# Nanobody substitutions against a Prevotella leucine-rich repeat protein

The target is a leucine-rich repeat domain-containing protein from Prevotella sp. P5-126, possibly a single domain of it. The binding site lies in loops toward the end of its sequence.

Target sequence: MGLKCYTVYNGTKIIGDNAFYISKIESIISPNGLTCIGNAAFCGCANLKEIKLPDTLTEIGEGAFCGCI

Starting nanobody: QVQLVESGGGLVQAGGSLKVSCAASGRTFRIINMAWFRQAPGKEREFVSGINLYGNTKYADSVKGRFTISRDNTKNTVSLQMDSLKPEDTAVYYCAASLNWTRYIIDPNRYDYWGQGTQVTVSS

Computed backbone of the complex, before any changes:
Amino acid sequence: MGLKCYTVYNGTKIIGDNAFYISKIESIISPNGLTCIGNAAFCGCANLKEIKLPDTLTEIGEGAFCGCI
Amino acid sequence: QVQLVESGGGLVQAGGSLKVSCAASGRTFRIINMAWFRQAPGKEREFVSGINLYGNTKYADSVKGRFTISRDNTKNTVSLQMDSLKPEDTAVYYCAASLNWTRYIIDPNRYDYWGQGTQVTVSS
């Protein structure tokens, strides 16, 4: 992913496993209605500053934010 | 909806040790970062220590080497072991939790829930 800011399409329910693995994103806008963030979805996102997690979220996968230091 | 309750504060002599704990209840799976802040009389609330979901820690310079933060995700607790206590550590200690991932863990405005605080008093 070459973009620094990424908007997930409205209506997305799941951010899949490894979706942004080692991505260079600095921010992402989570869609309303998101229910699941997959395993390692943001693992290794060293440039990530913040992610707001919606109230609809019921599952956060193993290692989803691992290495986002 | 998350509720935080601190415990373990008290009076201790300088050089002594004390452990404060914070229990989280409610939608605790949403808690990404947990932290301790403190506020002494007449001063602004200041960051003491923080810990993320994976056990990565950060400490204020004034407490490095003396304080140890730990987190038990099974029990939804965070604890602060305070060794080599000094009179300047006297403060109300507040537990805080963030429901969002952020790298700005020293900024109190990034925390969504706060406990009522527990008093720690260190006599000289």

All structures and binding effects here come from computation, not experiment. Numbering runs sequentially along each chain, without an antibody scheme, and residues belong to the nanobody unless assigned to the target. Each design is built on and compared with the baseline, the best design so far.

## Design 1

Q: What does Tyr54→Phe/Asn100→Arg/Tyr104→Gln do?

A: Predicted affinity decreases, and no reliable pose emerges. In the baseline, Tyr54 hydrogen-bonds to the backbone of target Ala64 and Phe65, Asn100 bonds to that of target Leu53, and Tyr104 rests against target Lys49. Any of the three substitutions could be responsible.

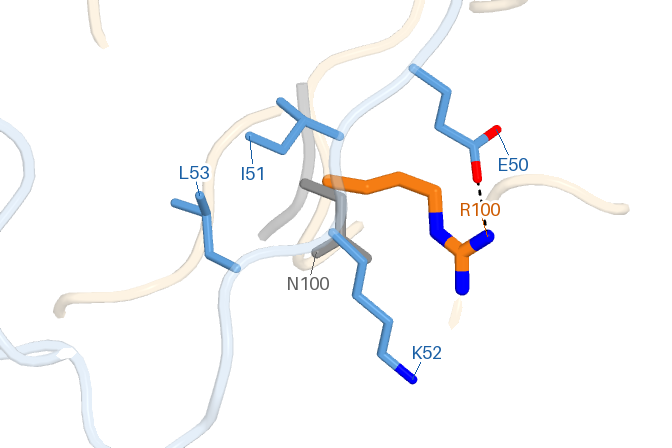
Asn100→Arg near target Lys52 and Leu53, with the old side chain gray, the new one orange and target residues blue. Dashes in these pictures mark polar contacts in a single prediction; the text goes by what most predictions agree on, which may be fewer bonds.

## Design 2

Q: How does Phe29→Tyr/Arg30→Asn in CDR1 fare?

A: It is predicted to be very harmful. Phe29 lies against target Leu57 and Thr58, while Arg30 bonds to the backbone of target Leu53 and Pro54 and pairs with target Asp55. Short, neutral asparagine cannot form that salt bridge, though the new pose is too uncertain to confirm a cause.

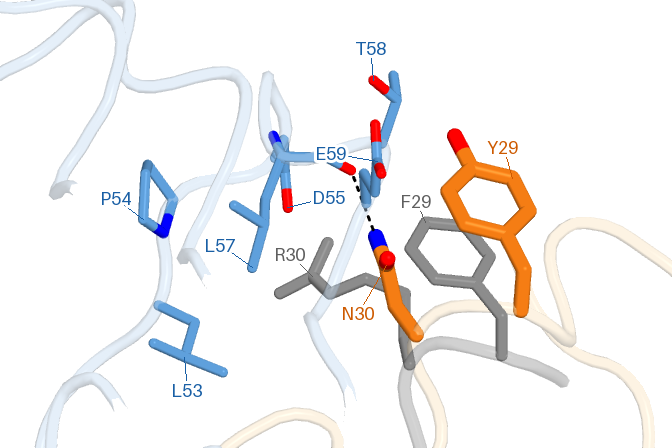
Phe29→Tyr/Arg30→Asn beside target Leu53, Pro54, Asp55 and Leu57.

## Design 3

Q: What follows from Trp101→Tyr/Ile106→Thr in CDR3?

A: The design comes out ahead in the prediction and becomes the baseline. Tyrosine keeps tryptophan's packing against target Leu48, Lys49, Glu50, Phe65 and Cys68 and its backbone bond with target Ile51. It adds hydrogen bonds to the backbone of target Leu48 and Cys68, presumably through its hydroxyl.

Position 106 makes no lasting contact either way, so Tyr101 is the likelier contributor. Elsewhere, Ile32 reaches target Phe65 and Arg30 loses its salt bridge.

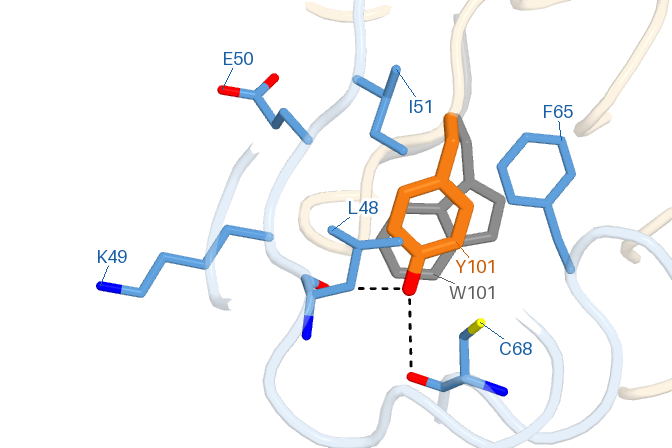
Trp101→Tyr among target Leu48, Ile51, Phe65 and Cys68.

## Design 4

Q: What is the effect of Asn100→Ala/Arg103→Ser?

A: It is computed to be strongly unfavorable, with no dependable pose. Alanine lacks the amide with which Asn100 can bond to the backbone of target Leu53. Serine offers little to replace Arg103's long chain along target Lys49.

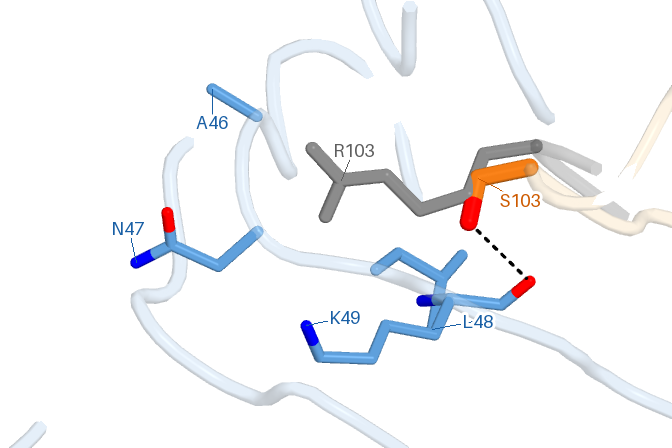
Arg103→Ser near target Ala46, Leu48 and Lys49.

## Design 5

Q: How does Asn52→Trp/Asn100→Val compare with the baseline?

A: Predicted affinity decreases sharply, and the nanobody's placement is uncertain. Asn52 in CDR2 has no stable target contact, but tryptophan adds considerable bulk. Valine might still pack against target Lys52, yet its side chain cannot hydrogen-bond as Asn100's can.

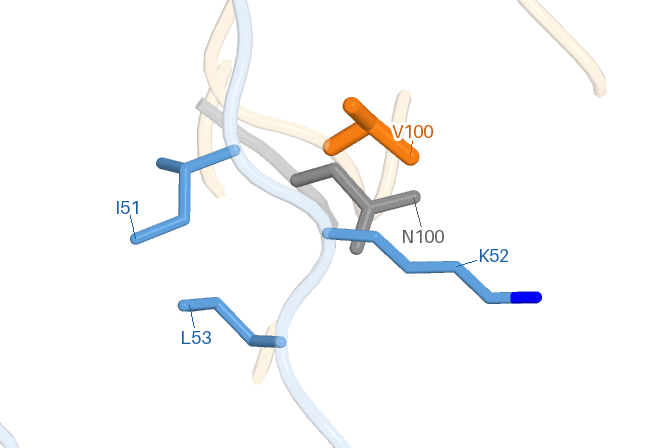
Asn100→Val beside target Ile51, Lys52 and Leu53.

## Design 6

Q: What happens with Asn100→Arg/Arg103→Tyr?

A: This design falls far behind in the prediction and has no trustworthy pose. Arginine may be too long for Asn100's place beside target Lys52, which is also positive. Tyrosine puts a rigid ring where flexible Arg103 runs along target Lys49.

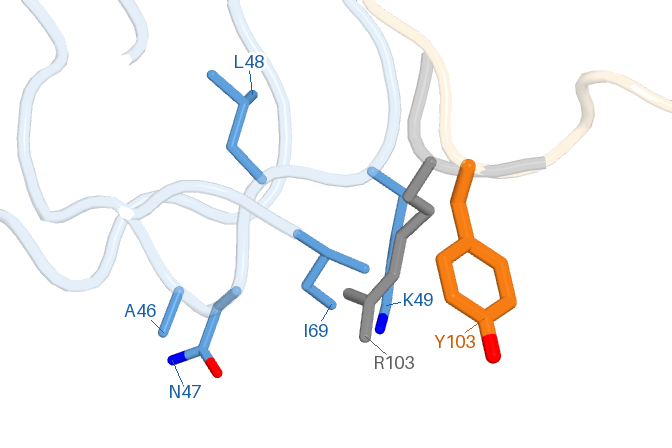
Arg103→Tyr near target Ala46, Lys49 and Ile69.

## Design 7

Q: Where does Arg30→Ser/Arg103→Leu leave the design?

A: It comes out behind in the prediction. Leu103 preserves the backbone bond and packing with target Lys49 and also touches target Ile69. Ser30, however, loses arginine's bonds to the backbone of target Leu53 and Pro54. The contacts therefore point toward position 30, without proving it.

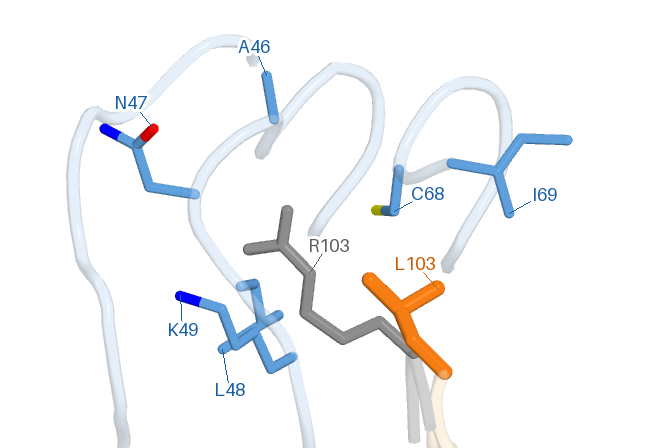
Arg103→Leu alongside target Lys49 and Ile69.

## Design 8

Q: What does Leu99→Phe/Asn100→Gly/Arg110→Asn do to CDR3?

A: The combination is predicted to be very harmful, leaving no credible pose. Leu99 only grazes target Leu53. Glycine removes the Asn100 side chain and may loosen the loop, while Asn110 lacks the charge for arginine's salt bridge with target Glu50.

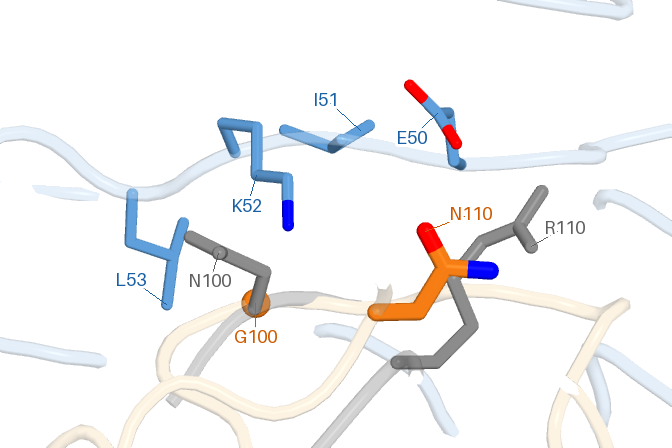
Asn100→Gly/Arg110→Asn near target Glu50, Lys52 and Leu53.

## Design 9

Q: How does Asn52→Ile/Asn56→Asp in CDR2 turn out?

A: Predicted affinity increases, and both substitutions are carried forward. Ile52 gives a previously unengaged position hydrophobic contact with target Phe65 and Ile69. Asn56 merely touched target Ile69, whereas Asp56 also hydrogen-bonds to the backbone of target Gly67, Cys68 and Ile69. A carboxylate is well suited to accepting bonds from successive backbone NH groups.

Arg27 and Arg30 gain salt bridges with target Asp55, while Tyr54 loses its bonds to target Ala64 and Phe65. The benefit cannot be assigned to one substitution.

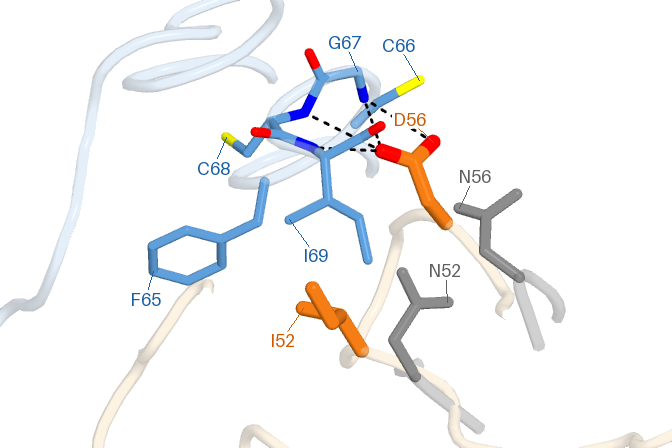
Asn52→Ile/Asn56→Asp beside target Phe65, Gly67, Cys68 and Ile69.

## Design 10

Q: What comes of Phe29→Lys/Asn33→Ser/Tyr54→Asp?

A: The set is computed to be favorable and forms the new baseline. Asp54 trades tyrosine's broad contact along target Ile60 to Gly63, and a backbone bond with target Cys66, for hydrogen bonds to the backbone of target Gly63 and Ala64. Another carboxylate meeting exposed backbone may explain the gain.

Lys29 gives up phenylalanine's packing and only brushes target Ile60, and position 33 stays out of steady contact. Asp56 now touches target Cys66, while Arg30 loses its salt bridge and Ile52 leaves target Phe65.

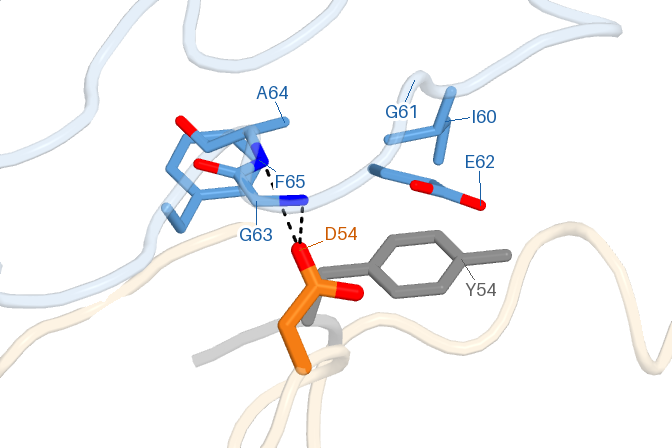
Tyr54→Asp near target Ile60, Gly63 and Ala64.

## Design 11

Q: What is the result of Asp56→Gly/Tyr101→Met?

A: Predicted affinity drops steeply. Gly56 loses all of aspartate's hydrogen bonds and scarcely reaches target Ile69. Met101 still packs against target Leu48, Phe65 and Cys68, but loses the bond to target Leu48 and the packing along target Lys49 to Ile51. Hydrophobic contact alone seems a poor replacement.

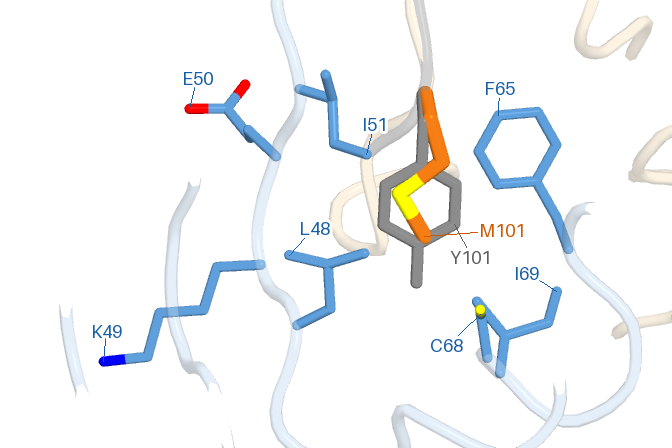
Tyr101→Met among target Leu48, Lys49, Phe65 and Cys68.

## Design 12

Q: How does Leu53→Phe/Asn100→Glu/Tyr101→Ala perform?

A: It is computed to be highly unfavorable, and the pose is unresolved. Alanine removes Tyr101's extensively packed ring. Glutamate, unlike asparagine, has no side-chain donor for the backbone of target Leu53, and phenylalanine may crowd the spot where the nanobody's Leu53 meets target Phe65.

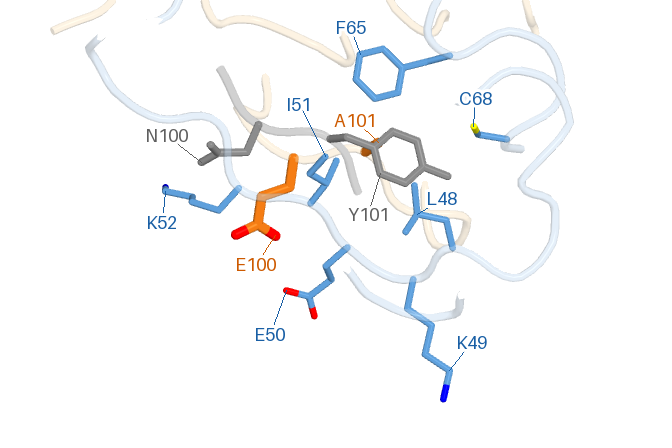
Asn100→Glu/Tyr101→Ala near target Leu48, Lys52 and Phe65.

## Design 13

Q: What does Tyr101→Asn/Arg103→Gly bring?

A: The prediction puts it far behind, without a convincing pose. Asparagine is polar but probably too small to fill tyrosine's space. Glycine removes the Arg103 side chain, which in this baseline bonds to the backbone of target Ala46, Leu48 and Cys68.

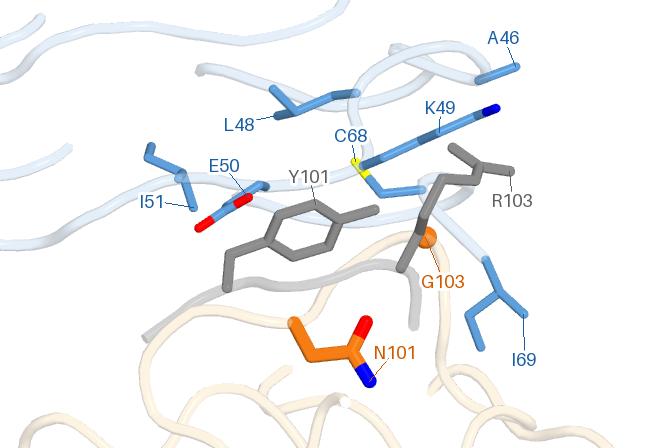
Tyr101→Asn/Arg103→Gly near target Ala46, Leu48 and Cys68.

## Design 14

Q: How does Asp56→Trp/Arg103→Lys measure up?

A: It is predicted to be harmful. Trp56 touches target Ile69 but makes none of aspartate's backbone bonds. Lys103 keeps the contacts with target Ala46 and Lys49 but loses the bonds to target Leu48 and Cys68, plausibly because one amine spans less than arginine's guanidinium. Asp54 gains a bond to target Cys66, apparently too little to compensate.

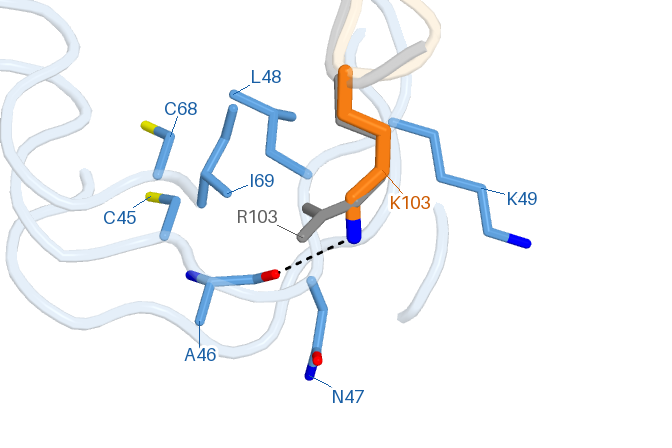
Arg103→Lys beside target Ala46, Leu48, Lys49 and Cys68.

## Design 15

Q: What happens with Tyr101→Phe/Ile105→Lys?

A: Predicted affinity decreases greatly. Phe101 retains much of the packing but, lacking a hydroxyl, loses the bond to target Leu48. Lys105 abandons isoleucine's contact with target Ile69. Ile52 also loses that target residue, and Asp56 loses contacts with target Cys66 and Cys68, so the hydroxyl may be only part of the explanation.

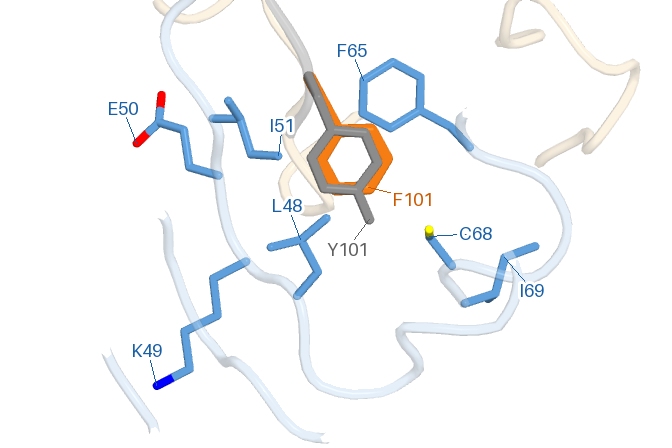
Tyr101→Phe among target Leu48, Phe65 and Cys68.

## Design 16

Q: What is the effect of Leu53→Ile/Thr102→Leu?

A: The pair is computed to be strongly unfavorable, with no reliable placement. Thr102 packs against and hydrogen-bonds to target Glu50, and leucine has no hydroxyl to offer that acid. Isoleucine's branching may also alter how position 53 meets target Phe65.

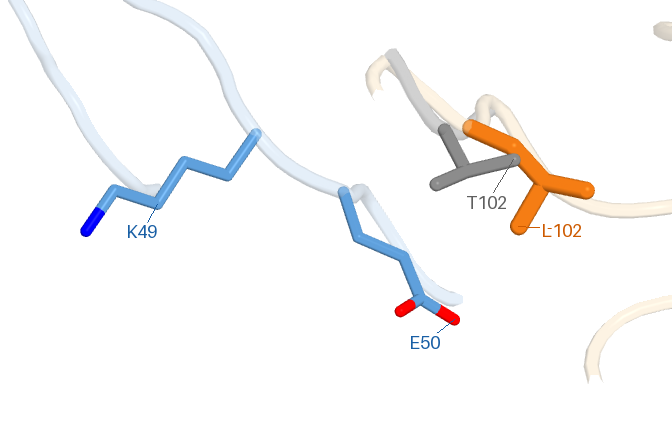
Thr102→Leu beside target Lys49 and Glu50.

## Design 17

Q: How does Thr102→Pro/Ile105→Leu fare?

A: It comes out far behind in the prediction, and its pose is uncertain. Proline removes the hydroxyl facing target Glu50 and may distort the backbone between Tyr101 and Arg103. Leucine is a milder change at the contact with target Ile69, but its effect is not isolated.

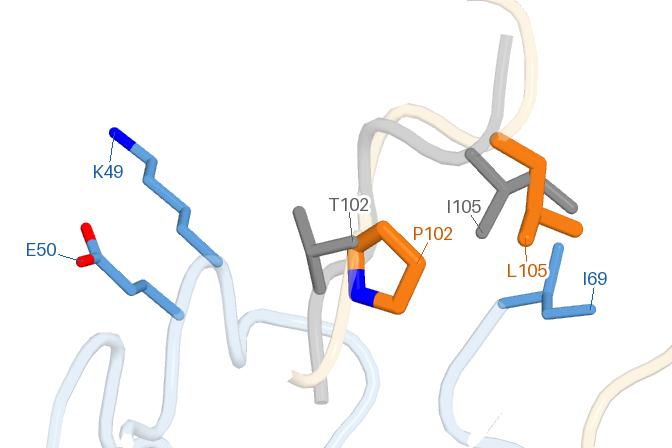
Thr102→Pro/Ile105→Leu near target Glu50 and Ile69.

## The best design

Design 10 is the best overall, carrying Phe29→Lys/Asn33→Ser/Asn52→Ile/Tyr54→Asp/Asn56→Asp/Trp101→Tyr/Ile106→Thr. It is far ahead of the start in the prediction, although confidence in its modelled interface is only moderate.

Final nanobody: QVQLVESGGGLVQAGGSLKVSCAASGRTKRIISMAWFRQAPGKEREFVSGIILDGDTKYADSVKGRFTISRDNTKNTVSLQMDSLKPEDTAVYYCAASLNYTRYITDPNRYDYWGQGTQVTVSS

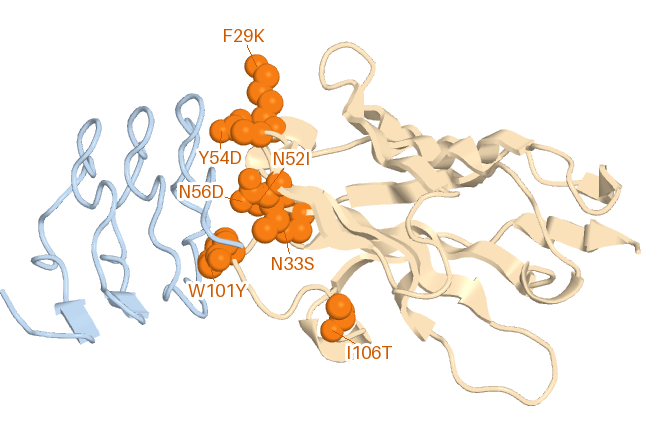
The whole final complex, with the target pale blue, the nanobody pale orange and side chains that differ from the start as orange spheres.

## What the target wants from a binder

The predictions favor side chains that hydrogen-bond to the target's exposed loop backbone, supported by hydrophobic packing. Substitutions always came in groups, so each positional preference is an inference.

In CDR3, they favor a small amide at 100, a hydroxyl-bearing ring at 101, threonine at 102 and arginine at 103, with Arg110 pairing with target Glu50. In CDR2, they favor aspartates at 54 and 56 facing the backbone between target Gly63 and Ile69. Ile52, Leu53 and Ile105 supply nonpolar contact with target Phe65 and Ile69. In CDR1, Arg27 and Arg30 hold the stretch from target Leu53 to Asp55, while position 29 can do without its ring.

The predictions argue against replacing Asn100, since every design that does so loses a dependable pose. They also disfavor shortening Arg30 or Arg103, removing the hydroxyl at 101 or 102, and giving up the carboxylate at 56.